# Exploring changes to a minibinder for FliW

The target is flagellar assembly factor FliW from a Chloroflexota bacterium.

Target sequence: MMTAPAMTTAELNFPEGLVGCPEWQHFVLESNPAMAPVVLLNSTDEPILSLPAVNPWLVKPDYAPTLGDADRLALAPESDSDLEWLAVLNIQPEPLRVTANLLGPLVVNRRTGMARQVILSNSGYPAAYPIQAPWQPAAGPEVRHARPDATA

Starting binder sequence: SRRRFDLGLSDEAVEEMEERARLLEEYVRALRAGDREAVERFERRVREDPSLRGFGYDEFREARR

All structures here are modeled, and the effects on binding are computed estimates that have not been tested experimentally.

## Trial 1

Binder loop residue L7 touches target P37, while F55, in another loop, lies against target M35, L40, S50, P52 and I91. What do L7I and F55S do together?

Predicted binding is far weaker, and no reliable binding pose emerges. Serine probably leaves the largely nonpolar surface under the ring uncovered, although L7I may contribute.

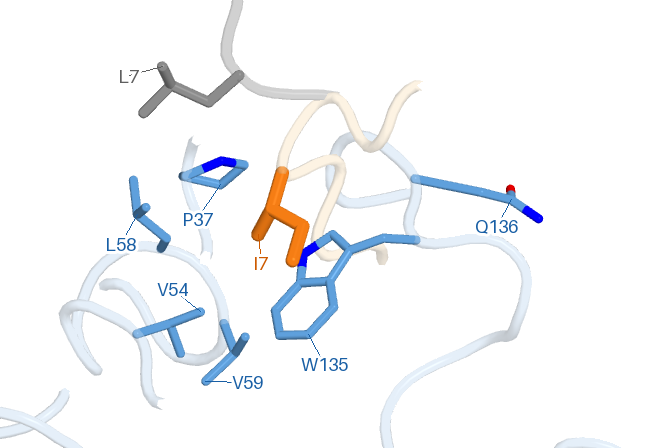
L7I, overlaid on the parent's pose near target P37, V54 and V59, with the old side chain gray, the new one orange and target residues blue. The close-ups each come from a single predicted structure, whose polar contacts are dashed; the discussion ignores those that don't recur across predictions.

## Trial 2

A21, in the binder's first helix, touches target I91 and P93. Binder loop residue G54 makes backbone hydrogen bonds with target I48 and S50. How do A21D and G54F fare?

The pair comes out far behind in the prediction, with no dependable pose. Aspartate brings charge to a nonpolar contact, and phenylalanine may crowd the paired backbones; either could be responsible.

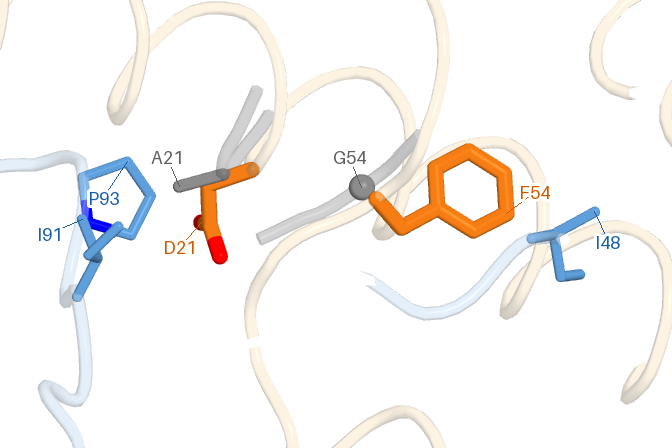
G54F and A21D with target I48, I91 and P93.

## Trial 3

Binder L24, in the first helix, has no consistent target contact, and R61, in the third, rests on target G20 and C21. What follows from L24M and R61F?

The predicted effect is positive, and both changes enter the parent sequence. M24 reaches target I48, while F61 keeps the arginine's partners. Binder L7 and R53 gain contacts, though G56 loses a backbone hydrogen bond to target S50. Better nonpolar packing is a plausible reason, but neither change can be credited alone.

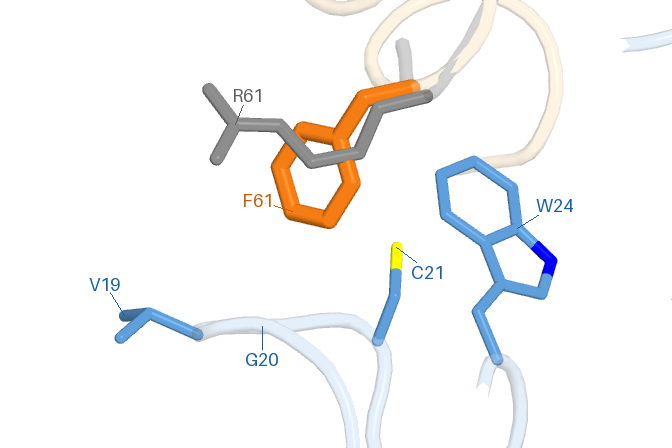
R61F with target V19, G20, C21 and W24.

## Trial 4

The binder's terminal S1 has no lasting partner, and V14, in the first helix, touches target W135. Do S1D and V14F matter?

Predicted binding is about the same, so the parent sequence stays. D1 remains free, and F14 only grazes target W135, so the larger ring appears to add little useful packing.

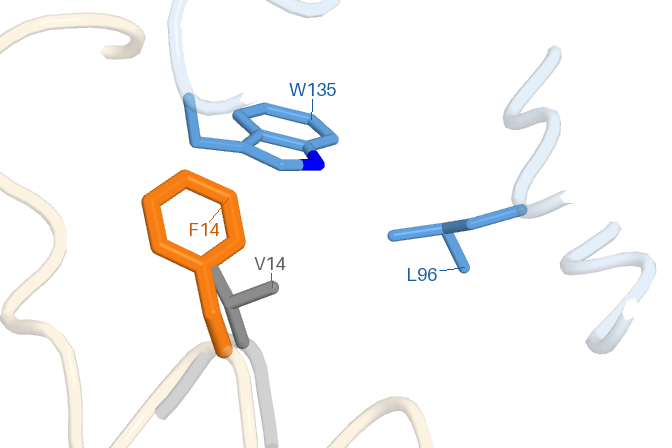
V14F with target L96 and W135.

## Trial 5

Binder E43, in the second helix, touches target I48. Binder loop residue R53 lies along target N42 and P47 through S50, hydrogen bonding to the backbone of S43, P47 and L49. What happens with E43H and R53P?

They are predicted to impair binding severely, leaving no trustworthy pose. Proline has neither arginine's reach nor its hydrogen bond donors and may distort the loop, making it the likelier cause.

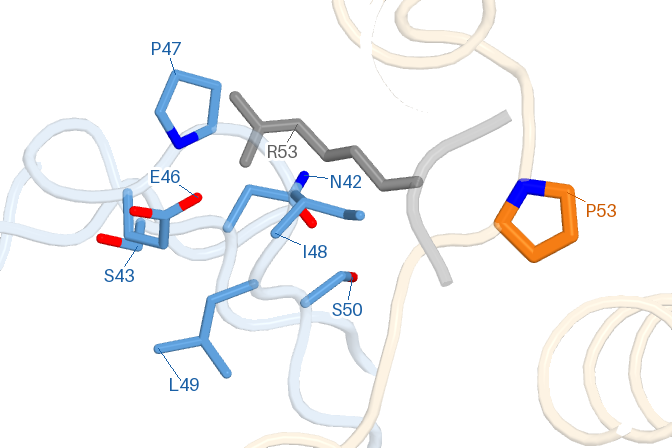
R53P with target N42, S43, P47, I48, L49 and S50.

## Trial 6

F5, in the binder's opening loop, contacts target V59, K60 and P61. What does F5W do?

It is predicted to be harmless but no better, and is not kept. Tryptophan settles against target I131 through P134 instead, apparently trading one patch for another of similar value.

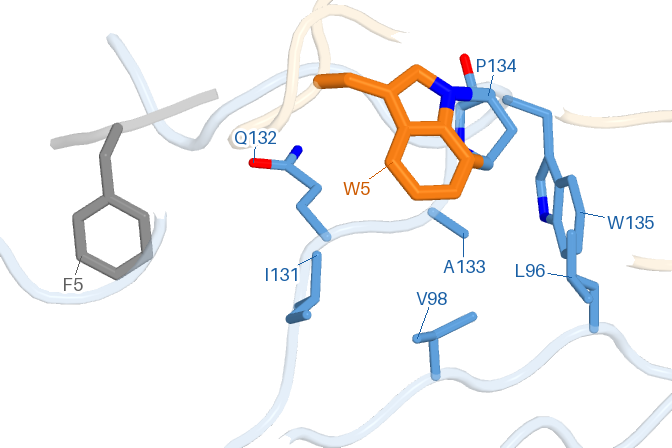
F5W near target I131 through P134, with the old binder overlaid on the new pose.

## Trial 7

In the binder's first helix, E16 touches target M35 and M24 touches target I48. How do E16S and M24Q compare with the parent sequence?

The predicted effect is strongly negative. S16 barely reaches target M35, Q24 has no stable contact, and binder L7 loses target V54, V59 and I131. A shorter side chain at 16 and a more polar one at 24 probably cover these hydrophobic partners poorly.

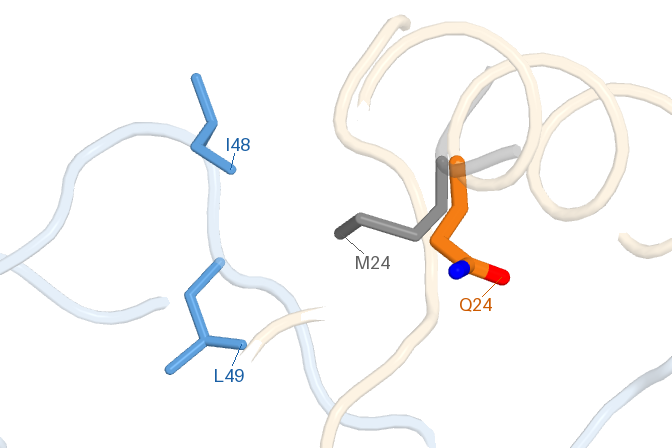
M24Q with target I48 and L49.

## Trial 8

F60, in the binder's third helix, sits against target W24, E46, I48 and L49. What is the effect of F60L?

Predicted binding is stronger, and L60 joins the parent sequence. Leucine keeps the same partners, suggesting that a smaller hydrophobic side chain fits more comfortably. The binder's opening loop also adjusts: F5 gains target L96 and V98, and D6 forms a backbone hydrogen bond with target Q132.

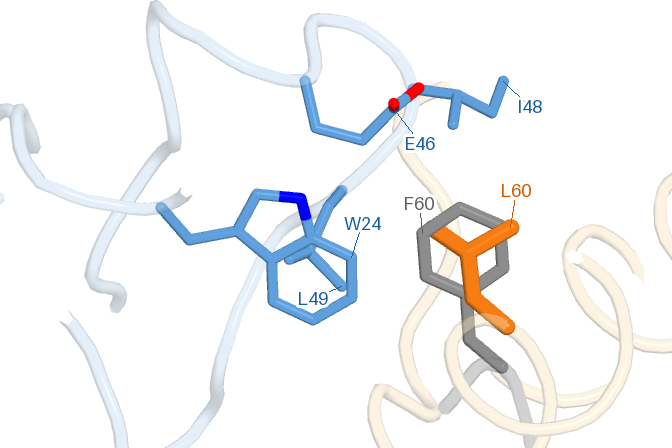
F60L with target W24, E46, I48 and L49.

## Trial 9

Binder M24 now touches target L49, while Y57, in the third helix, contacts target L18, C21, W24, L49 and L51. What comes of M24Y and Y57Q?

This variant comes out far behind in the prediction. Y24 finds no steady partner, and Q57 retains only target L51. A rigid ring may be unable to reach where flexible methionine does, but this trial alone cannot separate the two losses.

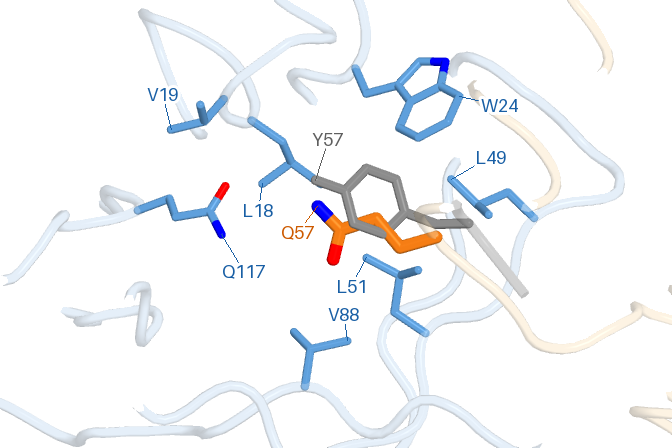
Y57Q with target L18, W24, L49 and L51.

## Trial 10

Binder R2, in the opening loop, touches target W135, and binder A21 faces target I91 and P93. How do R2A and A21Q fare?

Together they are predicted to be harmful. A2 loses its contact; Q21 keeps both partners, but neighboring R22 comes off target P93. Position 21 may have little spare room, though the lost arginine could also matter.

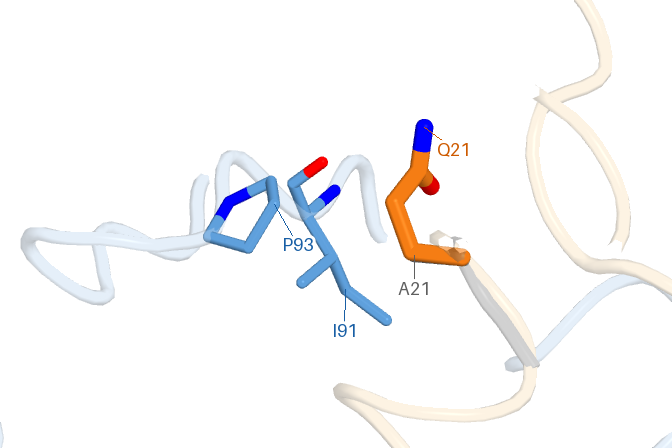
A21Q with target I91 and P93.

## Trial 11

Binder Y57 still contacts target L18, C21, W24, L49 and L51, while E59, in the same helix, has no regular partner. What if Y57Q is paired with E59L?

The pair is predicted to improve binding, and both changes pass into the parent sequence. Q57 touches target W24, L49 and L51, and L59 stays off the target. These contacts do not explain the gain. Since glutamine is acceptable here, M24Y becomes the likelier cause of the loss in trial 9.

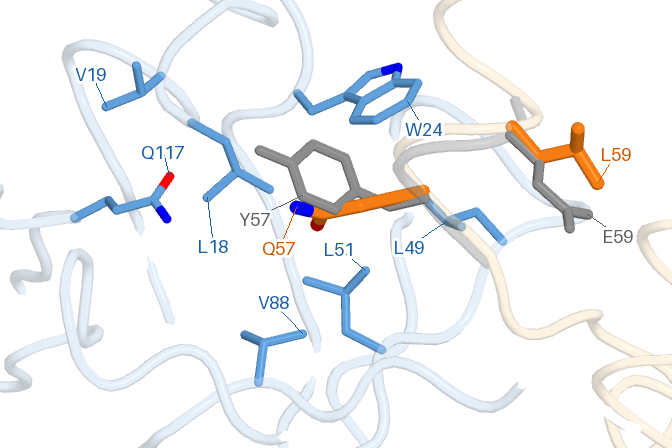
Y57Q and E59L with target L18, W24, L49 and L51.

## Trial 12

Binder E26, in the first helix, makes no sustained target contact. What does E26D do?

The predicted effect is neutral, and the change is set aside. Aspartate keeps the charge and likewise stays clear of the target, which probably explains the result.

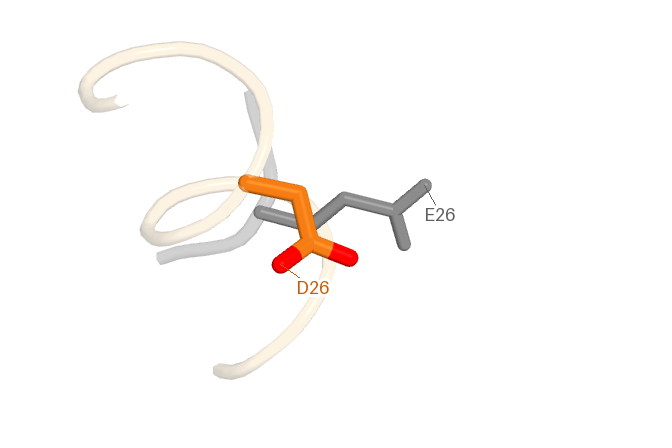
E26D, with no target residue close enough to draw.

## Trial 13

In the binder's opening loop, R3 touches target P134 and F5 now brushes target I131, Q132 and A133. What follows from R3E and F5I?

The variant comes out about level in the prediction and is not retained. E3 loses its contact, while I5 picks up target V59 as binder L7 releases it. This loop seems able to exchange contacts at little cost.

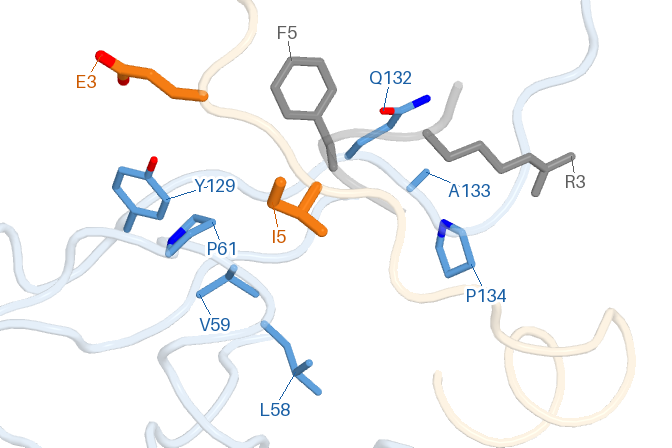
F5I and R3E with target V59, Q132, A133 and P134.

## Trial 14

Binder E18, in the first helix, leans on target L96. How does the charge reversal E18K fare?

Predicted binding is essentially unchanged, so E18 stays. Lysine touches target P93 as well as L96. The contact probably relies on the side chain's carbon stem more than its charge.

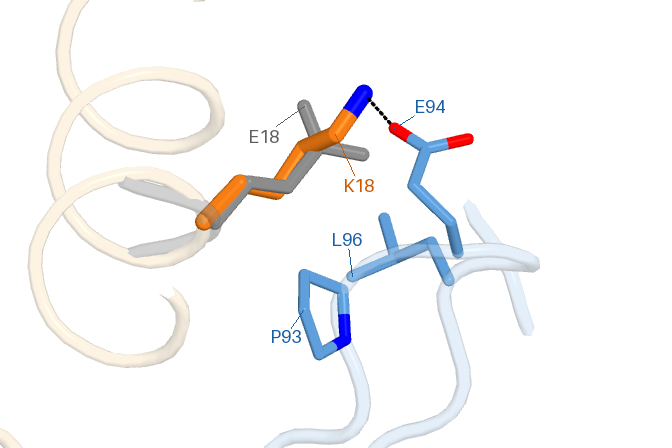
E18K with target P93, E94 and L96.

## Trial 15

Binder E43 now just grazes target I48, while binder L60 contacts target W24, E46, I48 and L49. What do E43Y and L60E do?

Predicted binding is much weaker. Y43 touches target I48 and hydrogen bonds to E46, but E60 loses the leucine's partners and only brushes target C21. The pose shifts, and binder M24, Q57 and F61 lose contacts. A negative charge in a hydrophobic site beside target E46 is the likely problem, though it is not tested alone.

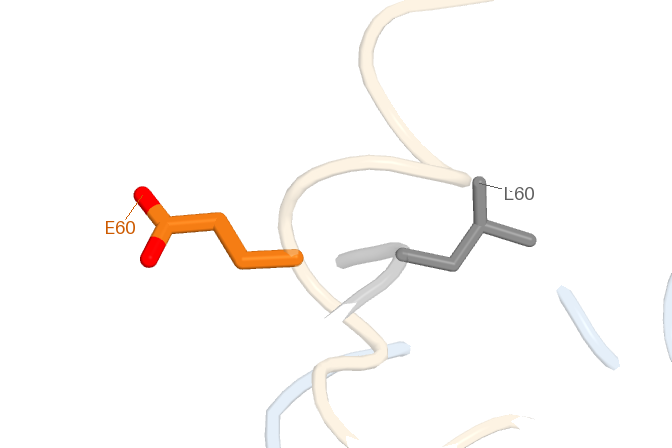
L60E, with the old binder overlaid on the new pose and no target residue close enough to draw.

## Trial 16

Binder loop residue D6 lightly touches target Q132, A133 and P134, and binder G54 pairs with the backbone of target I48 and S50. What happens with D6A and G54W?

The predicted effect is strongly negative, and the binder cannot be placed reliably. As in trial 2, a bulky ring replaces glycine, suggesting that the close backbone approach leaves no room for one. Both trials include a second change, so this remains an inference.

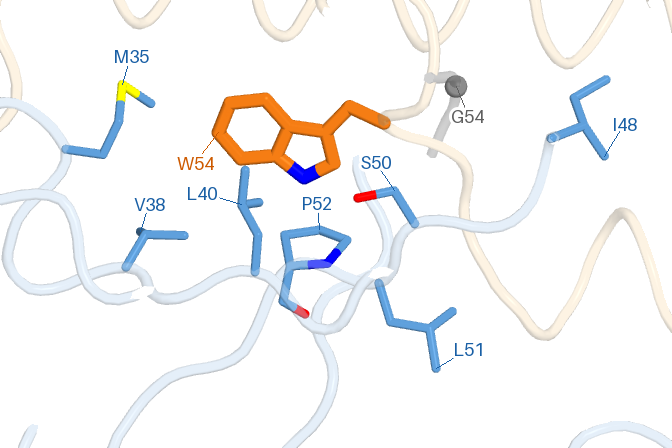
G54W with target L40, I48, S50 and P52.

## Trial 17

Binder D6 skims target Q132 through P134, and binder F55 rests on target L40, S50, P52 and I91. What is the result of D6E and F55Q?

They are predicted to impair binding greatly. E6 grazes target V59 and V143. Q55 keeps target S50 and P52 but loses L40 and I91, and binder R53 loses its hydrogen bonds to target S43 and L49. Together with trial 1, this suggests that a polar residue at 55 cannot anchor the loop as phenylalanine does.

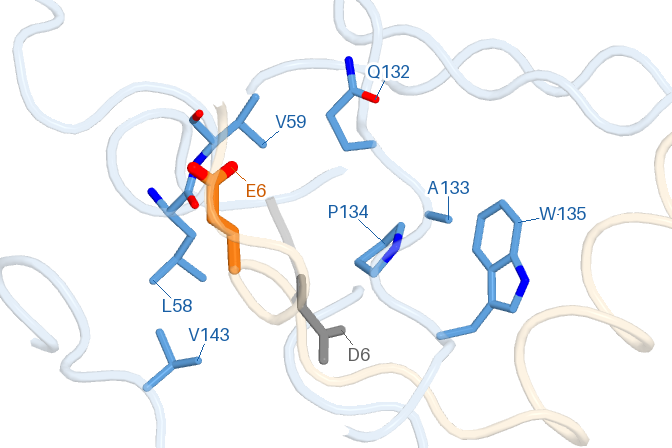
D6E with target V59, Q132, A133, P134 and V143.

## What the predictions favor

The best design comes from trial 11 and carries L24M, Y57Q, E59L, F60L and R61F. Its predicted binding is far stronger than the starting design's, and its interface is modeled with confidence.

Final binder sequence: SRRRFDLGLSDEAVEEMEERARLMEEYVRALRAGDREAVERFERRVREDPSLRGFGQDLLFEARR

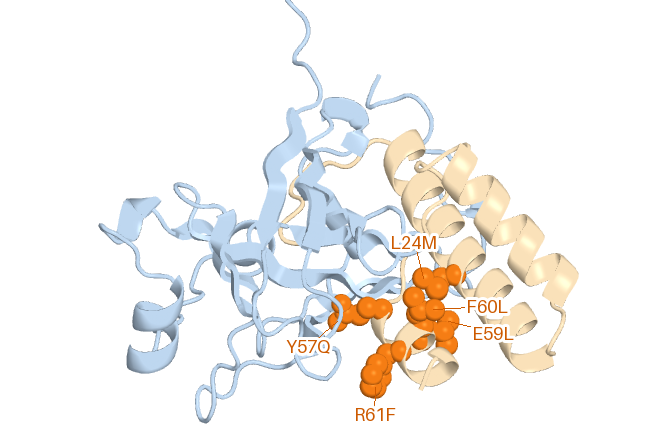
The final complex, with the target pale blue, the binder pale orange and side chains that differ from the start as orange spheres.

The predictions favor a binder loop laid along the target's I48 to P52 segment: arginine at 53 to hydrogen bond to the backbone, glycine at 54 for close pairing, and phenylalanine at 55 to cover target L40, P52 and I91.

Around that loop, they favor flexible methionine at binder position 24 and leucine at 60, both against target I48 and L49, and small alanine at 21 against target I91 and P93. Glutamine at binder position 57, leucine at 59 and phenylalanine at 61 belong to favorable pairs, but only F60L shows a predicted gain on its own. Binder positions 1, 3, 5, 14, 18 and 26 tolerate the changes tried.

Judging from paired changes, the things to avoid in the binder are proline at 53, bulk at 54, polar side chains at 55, negative charge at 60, glutamine or tyrosine at 24, and larger polar residues at 21.